# Shaping a nanobody against a HicA family toxin

The target was a HicA family toxin from a type II toxin-antitoxin system of Betaproteobacteria. Its site combined helical surfaces with a proline-rich loop near the N-terminus and a loop near the C-terminus.

Target sequence: MSKKDKLLLRLIGPPAPKDFPWSDLLTVMGHCGFVHRCSGGSHFTFEHHSGFRFTVSRTHPGGILKAYQVRDVLEALTMVGALNGEERNG

Starting nanobody: QVQLQESGGGLVQAGGSLRLSCAASGIFSSENLVAWYRQTPGKQRERIAIILRNGYTLYVDSVKGRFTISRDDAKNTMYLQMNSLIPEDTAVYYCNLILIEGGQIRYFWGRGTQVTVSS

This is the structural model for those sequences.
Amino acid sequence: MSKKDKLLLRLIGPPAPKDFPWSDLLTVMGHCGFVHRCSGGSHFTFEHHSGFRFTVSRTHPGGILKAYQVRDVLEALTMVGALNGEERNG
Amino acid sequence: QVQLQESGGGLVQAGGSLRLSCAASGIFSSENLVAWYRQTPGKQRERIAIILRNGYTLYVDSVKGRFTISRDDAKNTMYLQMNSLIPEDTAVYYCNLILIEGGQIRYFWGRGTQVTVSS
Repeated sequence: MSKKDKLLLRLIGPPAPKDFPWSDLLTVMGHCGFVHRCSGGSHFTFEHHSGFRFTVSRTHPGGILKAYQVRDVLEALTMVGALNGEERNG
Repeated sequence: QVQLQESGGGLVQAGGSLRLSCAASGIFSSENLVAWYRQTPGKQRERIAIILRNGYTLYVDSVKGRFTISRDDAKNTMYLQMNSLIPEDTAVYYCNLILIEGGQIRYFWGRGTQVTVSS
């Protein structure tokens, strides 16, 4: 299992993630087909290669995700099908 | 509300095989993720296998090639086939269901079943 798969599974849980670092989020979102841009030092726009996009604001102290941000990220991952397995070439 | 019950644990000789089952009552659909965890005394419970949506499977390196996770949605049951068992596989094994709906995530656990591998 890849390190990126381990990060994704840690985000999903169980247990529900506590203290999930912002840098690990960027790694997971890249693994799941998103690119990101940051404005104002804290407002990240994530865009999936399908065209889906959403925004998450980085909390300054600690640089970790809050519970509502985890929910927003999980919703985005569900919407773009990132929680499905990879298709195999047959 | 989902309830999970493991069965199939017990004592087995090293090199042997064992099949765990986990029966679910309530919601059990292809939208759910299913996993097996294990816990040895003094250590945290660890995920060893998971089925993602569309049936894709992931395993930790210590069990890959020896263990196989599967699910039978018609029977509301998930399985863990354990082959080539070694004493280090001795643990309490837990089944786990992960329900993801609209960005909300809910976890359900079985009570656990003991697997003991003798040398």

Numbering runs sequentially along each chain, without an antibody scheme. All structures and outcomes here came from computation, not from experiment.

In the starting model, the binder's Y37, N96, I98, Y107 and W109 gathered around target P14, while its R47 and I50 rested against target L9. CDR2 reached the target's C-terminal loop at L83, N84 and G85. Each round edited the parent, meaning the best design so far, and was compared with it.

## CDR2 and CDR3 across the site

Round 1 combined R53N in CDR2 with N96F in CDR3, and ranked far lower. R53 had shared a backbone hydrogen bond with target L83, and N96 had sat against target P14. The variant could not be placed reliably, so its contacts were unknown. A phenyl ring may have overcrowded the space around the proline, but this round alone could not separate the edits.

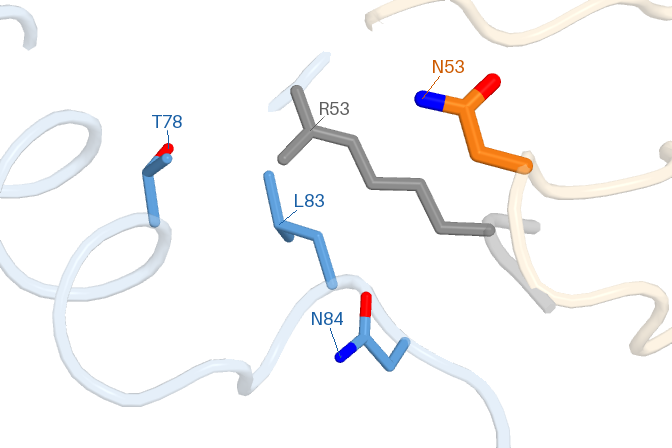
R53N, with the variant laid onto the parent's pose, showing the old side chain in gray, the new in orange and target T78, L83 and N84 in blue. Throughout, dashed lines are the polar contacts of just the one model drawn; the text follows the consensus of the predictions, so the two can differ.

In round 2, L58T in CDR2 and I100F in CDR3 also ranked far lower. L58 had leaned on target D5, while I100 had only grazed target I12, T78 and L83. Again no trustworthy arrangement emerged. Lost hydrophobic surface at 58 or added bulk at 100 could have been responsible.

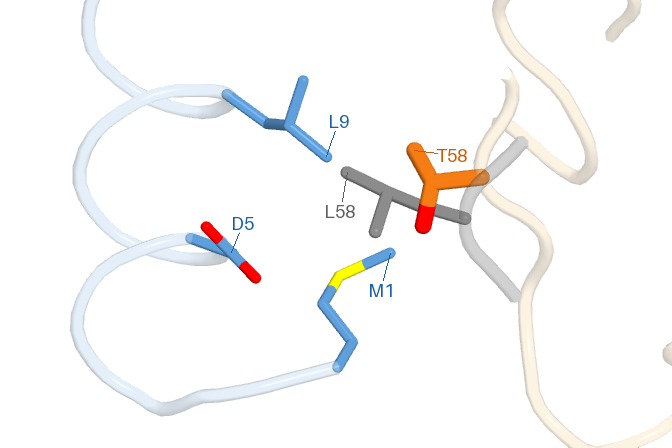
L58T beside target M1, D5 and L9.

Round 3 tried R53N alone, and it ranked about level with the parent. The asparagine brushed target T78, G81 and L83 without the old backbone bond. Binder Y56 and I105 slipped off target G85 and I12, respectively, while the backbone of binder G103 gained a hydrogen bond to target R71. This tolerance pointed to N96F as the likelier problem in round 1. The starting design remained the parent.

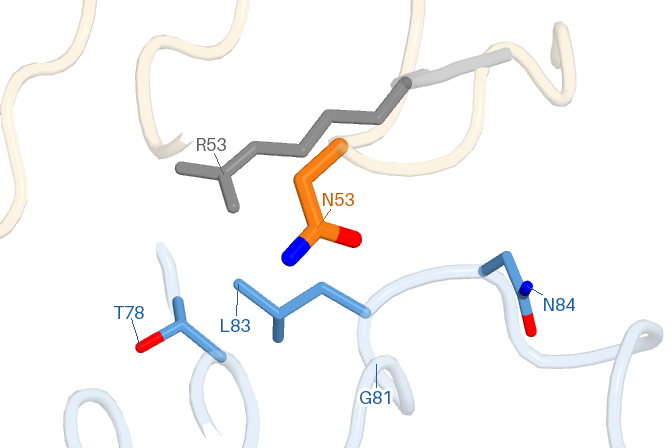
R53N with target T78, G81, L83 and N84.

## CDR1 at the edge of the site

Round 4 made S29L and E31R in CDR1, and the pair ranked higher. Neither position held a steady contact with the target before or after, and binder L33 lost its packing against target I12, so the contacts did not explain the gain. Both edits were carried forward.

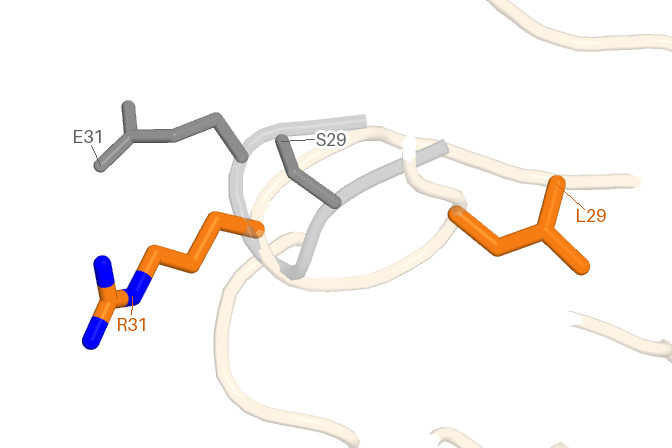
S29L and E31R, with no target residue near enough to be drawn.

## The C-terminal loop and neighboring surfaces

R53P and Y56H, both in CDR2, ranked lower in round 5. Proline lay against target L83 and N84, but the backbone bond that R53 had made to L83 was gone. The histidine had no lasting contact where tyrosine had covered target G85, although binder L58 picked up target L9. Proline restricts the backbone and histidine has less reach than tyrosine, so either edit could have mattered.

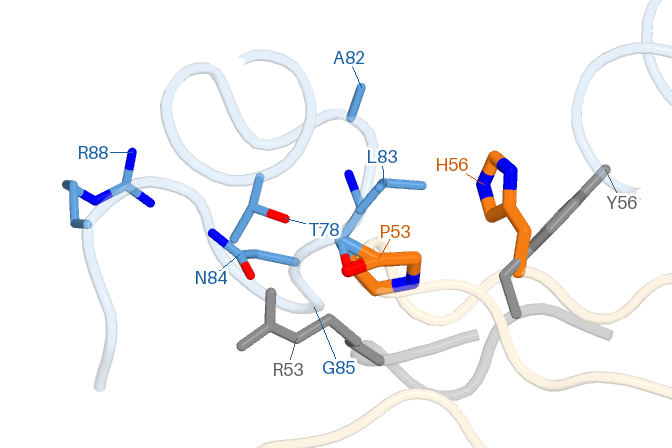
R53P and Y56H near target T78, A82, L83, N84, G85 and R88.

Round 6 paired Y59W in CDR2 with I100H in CDR3, and the design ranked far lower. Position 59 only skimmed target M1 with either ring. Where isoleucine had lightly touched target T78 and L83, histidine pressed against L74 and E75 and hydrogen-bonded to T78. Binder I105 shifted from target I12 to L74. Added contacts thus did not guarantee a better design: partly burying a polar ring may have been costly, or the tryptophan may have fitted poorly.

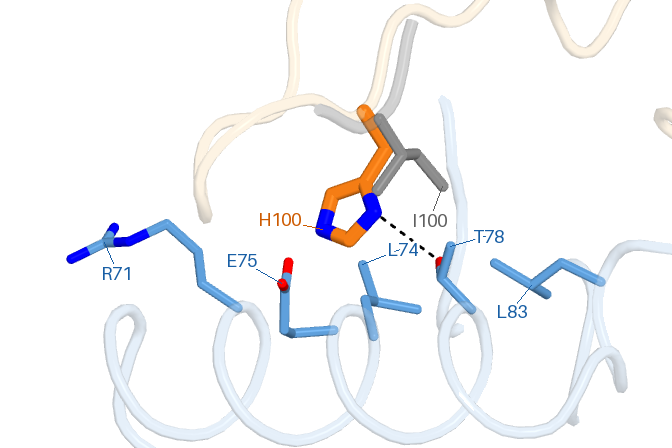
I100H among target R71, L74, E75, T78 and L83.

Round 7 exchanged isomers, with L52I in CDR2 and I100L in CDR3, and ranked lower. L52 had grazed target L83, G85 and R88, whereas isoleucine reached only L83. L100 settled against target L74, binder L58 gained target L9, and binder I105 left target I12. Hydrophobicity hardly changed, which suggested that side-chain shape mattered at one or both positions.

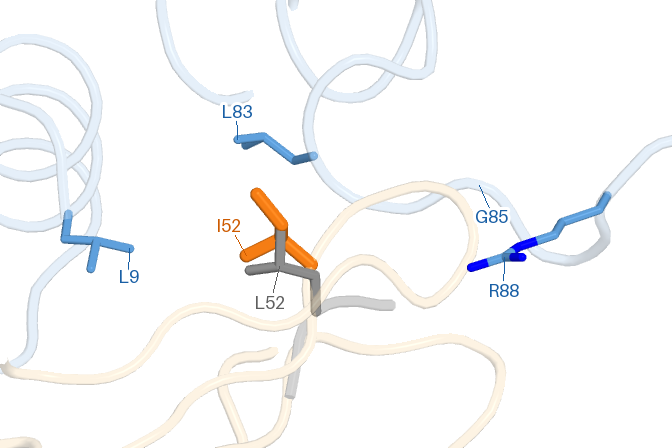
L52I with target L9, L83, G85 and R88.

The CDR3 edit I98V left the ranking essentially unchanged in round 8. Isoleucine had nestled against target I12 and P14, and the shorter valine merely brushed them and G13. Binder L33 regained its contact with I12, perhaps making up for the missing carbon. The parent kept I98.

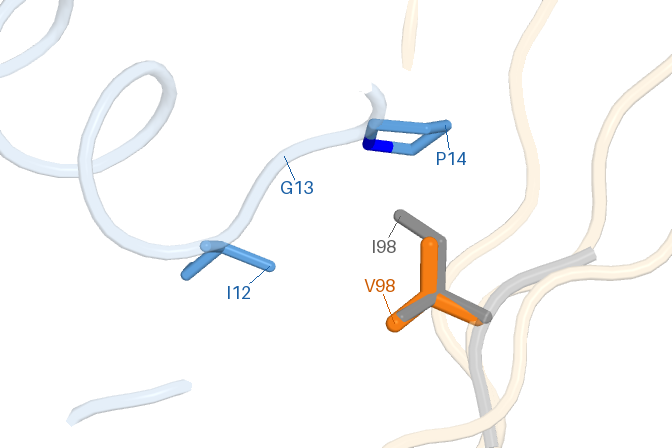
I98V facing target I12, G13 and P14.

Round 9 made L52V on its own, which ranked lower. Valine sat against target L83 and N84, a closer engagement than leucine's glancing contacts. As in round 7, binder L58 gained target L9, position 100 gained target L74, and I105 lost target I12. Valine and isoleucine both branch next to the backbone, so one reading was that such branching sat poorly at 52 and shifted the binder's fit.

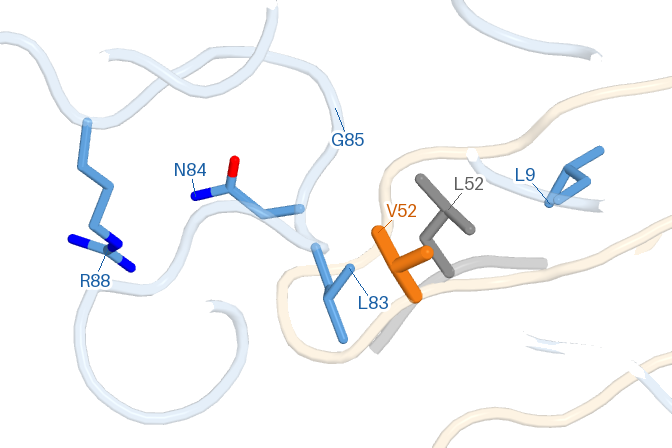
L52V beside target L9, L83, N84, G85 and R88.

With Y59V in round 10, the design ranked about the same and was not kept. Valine, like tyrosine, made only faint contact with target M1. Position 59 apparently did not need an aromatic ring, though tolerating a smaller residue did not clear the tryptophan of round 6.

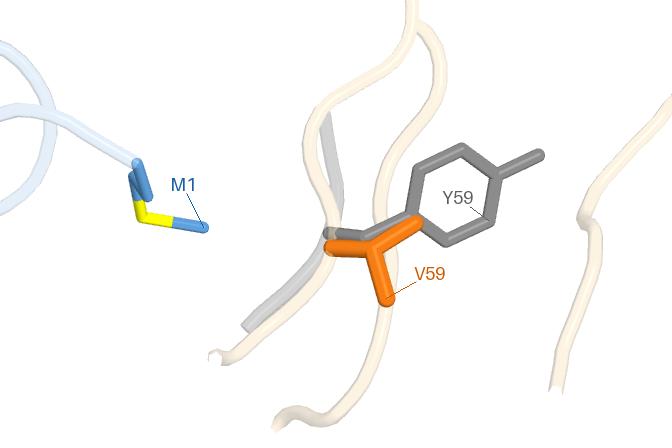
Y59V near target M1.

## CDR3 along the target helix

Round 11 introduced L99R and E101G in CDR3; the result ranked higher and became the parent. Neither leucine nor arginine at 99 held a steady contact, and G101 just reached target E75, where glutamate had made no lasting contact. Binder L33, L58 and I100 gained packing against target I12, L9 and L74, respectively. Binder N54 lost a hydrogen bond to the backbone of target N84, and I105 left target I12.

Removing a negative charge and adding a positive one may have suited a surface carrying target E75 and E86, and glycine may have let the loop settle differently. Neither edit was tested alone.

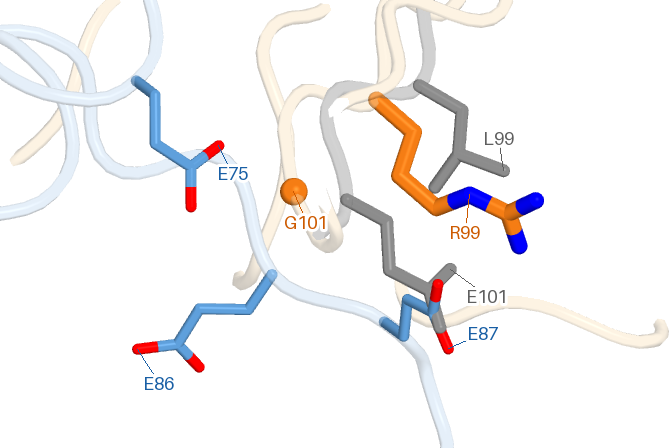
L99R and E101G with target E75, E86 and E87.

Further along CDR3, I105V ranked higher in round 12 and was kept. Both side chains lay against target R71 and L74, so the contacts offered no clear explanation. Valine may simply have fitted this stretch of helix with less crowding while staying hydrophobic.

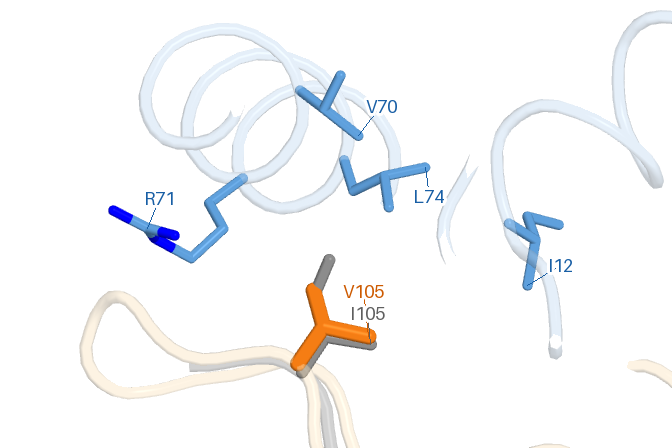
I105V beside target I12, V70, R71 and L74.

## The CDR2 turn

Round 13 revisited R53N in the new parent, and the ranking again held steady. Arginine had rested on target T78 and bonded through its backbone to L83, while asparagine only grazed both. As in round 3, binder G103 gained a backbone hydrogen bond to target R71, possibly an even trade. R53 stayed.

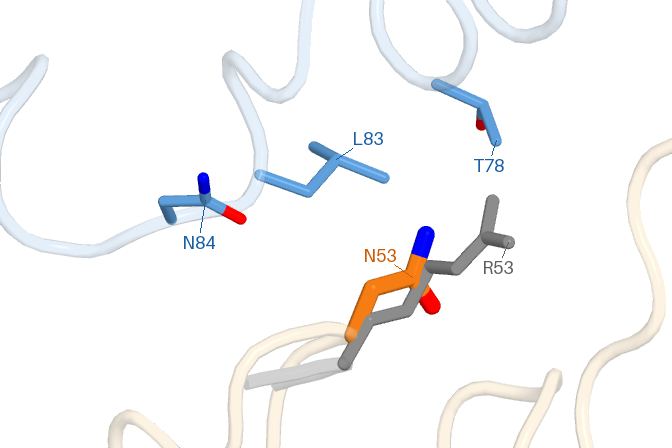
R53N near target T78, L83 and N84.

Next door, N54P ranked higher in round 14 and was carried forward. In the parent, asparagine had lain against target N84 and was again hydrogen-bonded to its backbone; proline scarcely touched it. Instead, the backbone of binder N32 bonded to N84, binder L33 moved against N84, and binder L52 reached target L9. The R53 bond to target L83 and the Y56 contact with target G85 were lost. Proline plausibly held the turn in a shape that let its neighbors fit better.

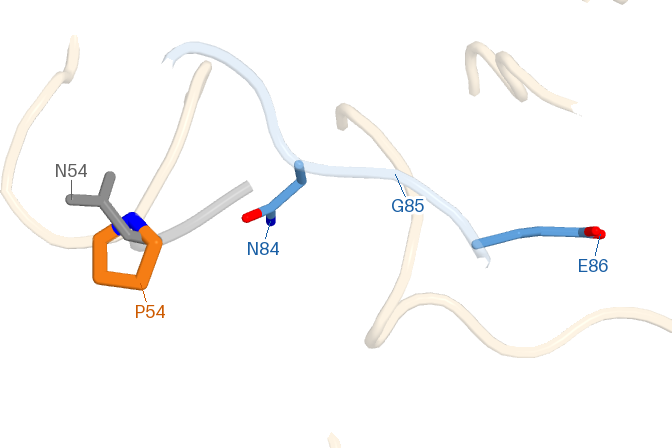
N54P alongside target N84, G85 and E86.

## Around the proline-rich loop

Round 15 placed Y107N in CDR3 and ranked on a par with the parent. Tyrosine had hydrogen-bonded to the backbone of target I12 and spread across G13, P14 and A16. Asparagine retained only P14, and binder I98 lost target I12. The contacts did not explain why so much loss was tolerated. The edit was not adopted.

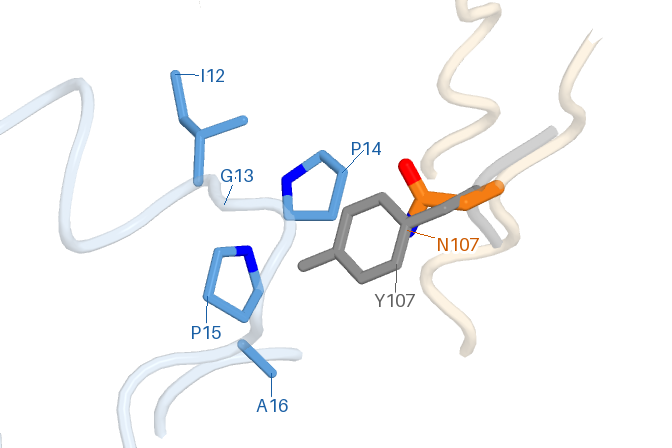
Y107N with target I12, G13, P14, P15 and A16.

In round 16, L33N in CDR1 together with Y107L ranked far lower. L33 had spanned target I12 and N84, whereas asparagine kept only N84, adding a hydrogen bond to its backbone. L107 held only target P14, while binder I98 lost target I12 and V105 lost target R71. Since a similar retreat at 107 had been tolerated in round 15, also uncovering I12 from position 33 may have been too much. Leucine at 107 was never tested alone, however.

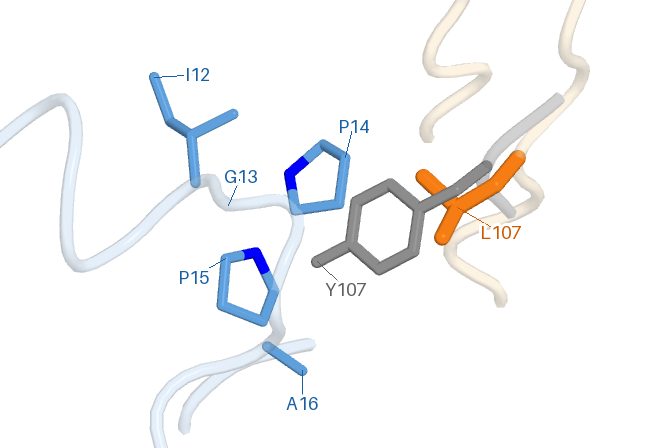
Y107L beside target I12, G13, P14, P15 and A16.

## The whole interface

The best design came from round 14. It carried S29L, E31R, N54P, L99R, E101G and I105V, ranked far higher than the start, and had a confidently predicted interface.

Final nanobody: QVQLQESGGGLVQAGGSLRLSCAASGIFLSRNLVAWYRQTPGKQRERIAIILRPGYTLYVDSVKGRFTISRDDAKNTMYLQMNSLIPEDTAVYYCNLIRIGGGQVRYFWGRGTQVTVSS

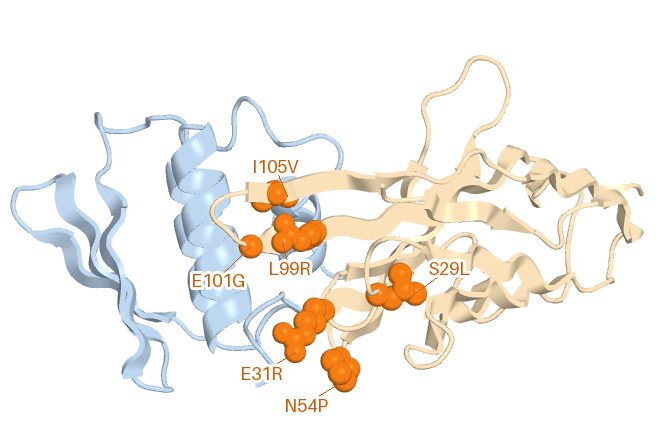
The final complex, with the target in pale blue, the binder in pale orange and the side chains that differ from the start as orange spheres.

The predictions favored a binder that enclosed target P14 and covered the nearby hydrophobic residues. Binder Y37, Y107 and W109 supplied aromatic rings around the proline, alongside I98 and the compact N96. Binder L33 and I98 covered target I12, and I50, L52 and L58 covered target L9. Framework Y37, R47 and D61 hydrogen-bonded to the target backbone, though none of them was varied.

Along the target's R71 to T78 helix, the predictions favored modest aliphatic side chains, isoleucine at 100 and valine at 105, in a less acidic CDR3. In the final model, binder R99 formed a salt bridge with target E86. In CDR2, they favored leucine at 52 and proline at 54, with target N84 held by backbone bonds from binder N32 and L52, and with binder Y56 bonded to target D5 and H31.

Asparagine at 53 or 107 and valine at 59 or 98 were individually tolerated but gained nothing. The clearest thing to avoid was valine at 52, and probably isoleucine too. Bulk at 96, rings at 100 and a polar residue at 33 appeared only in designs that ranked far lower, though each came with another edit.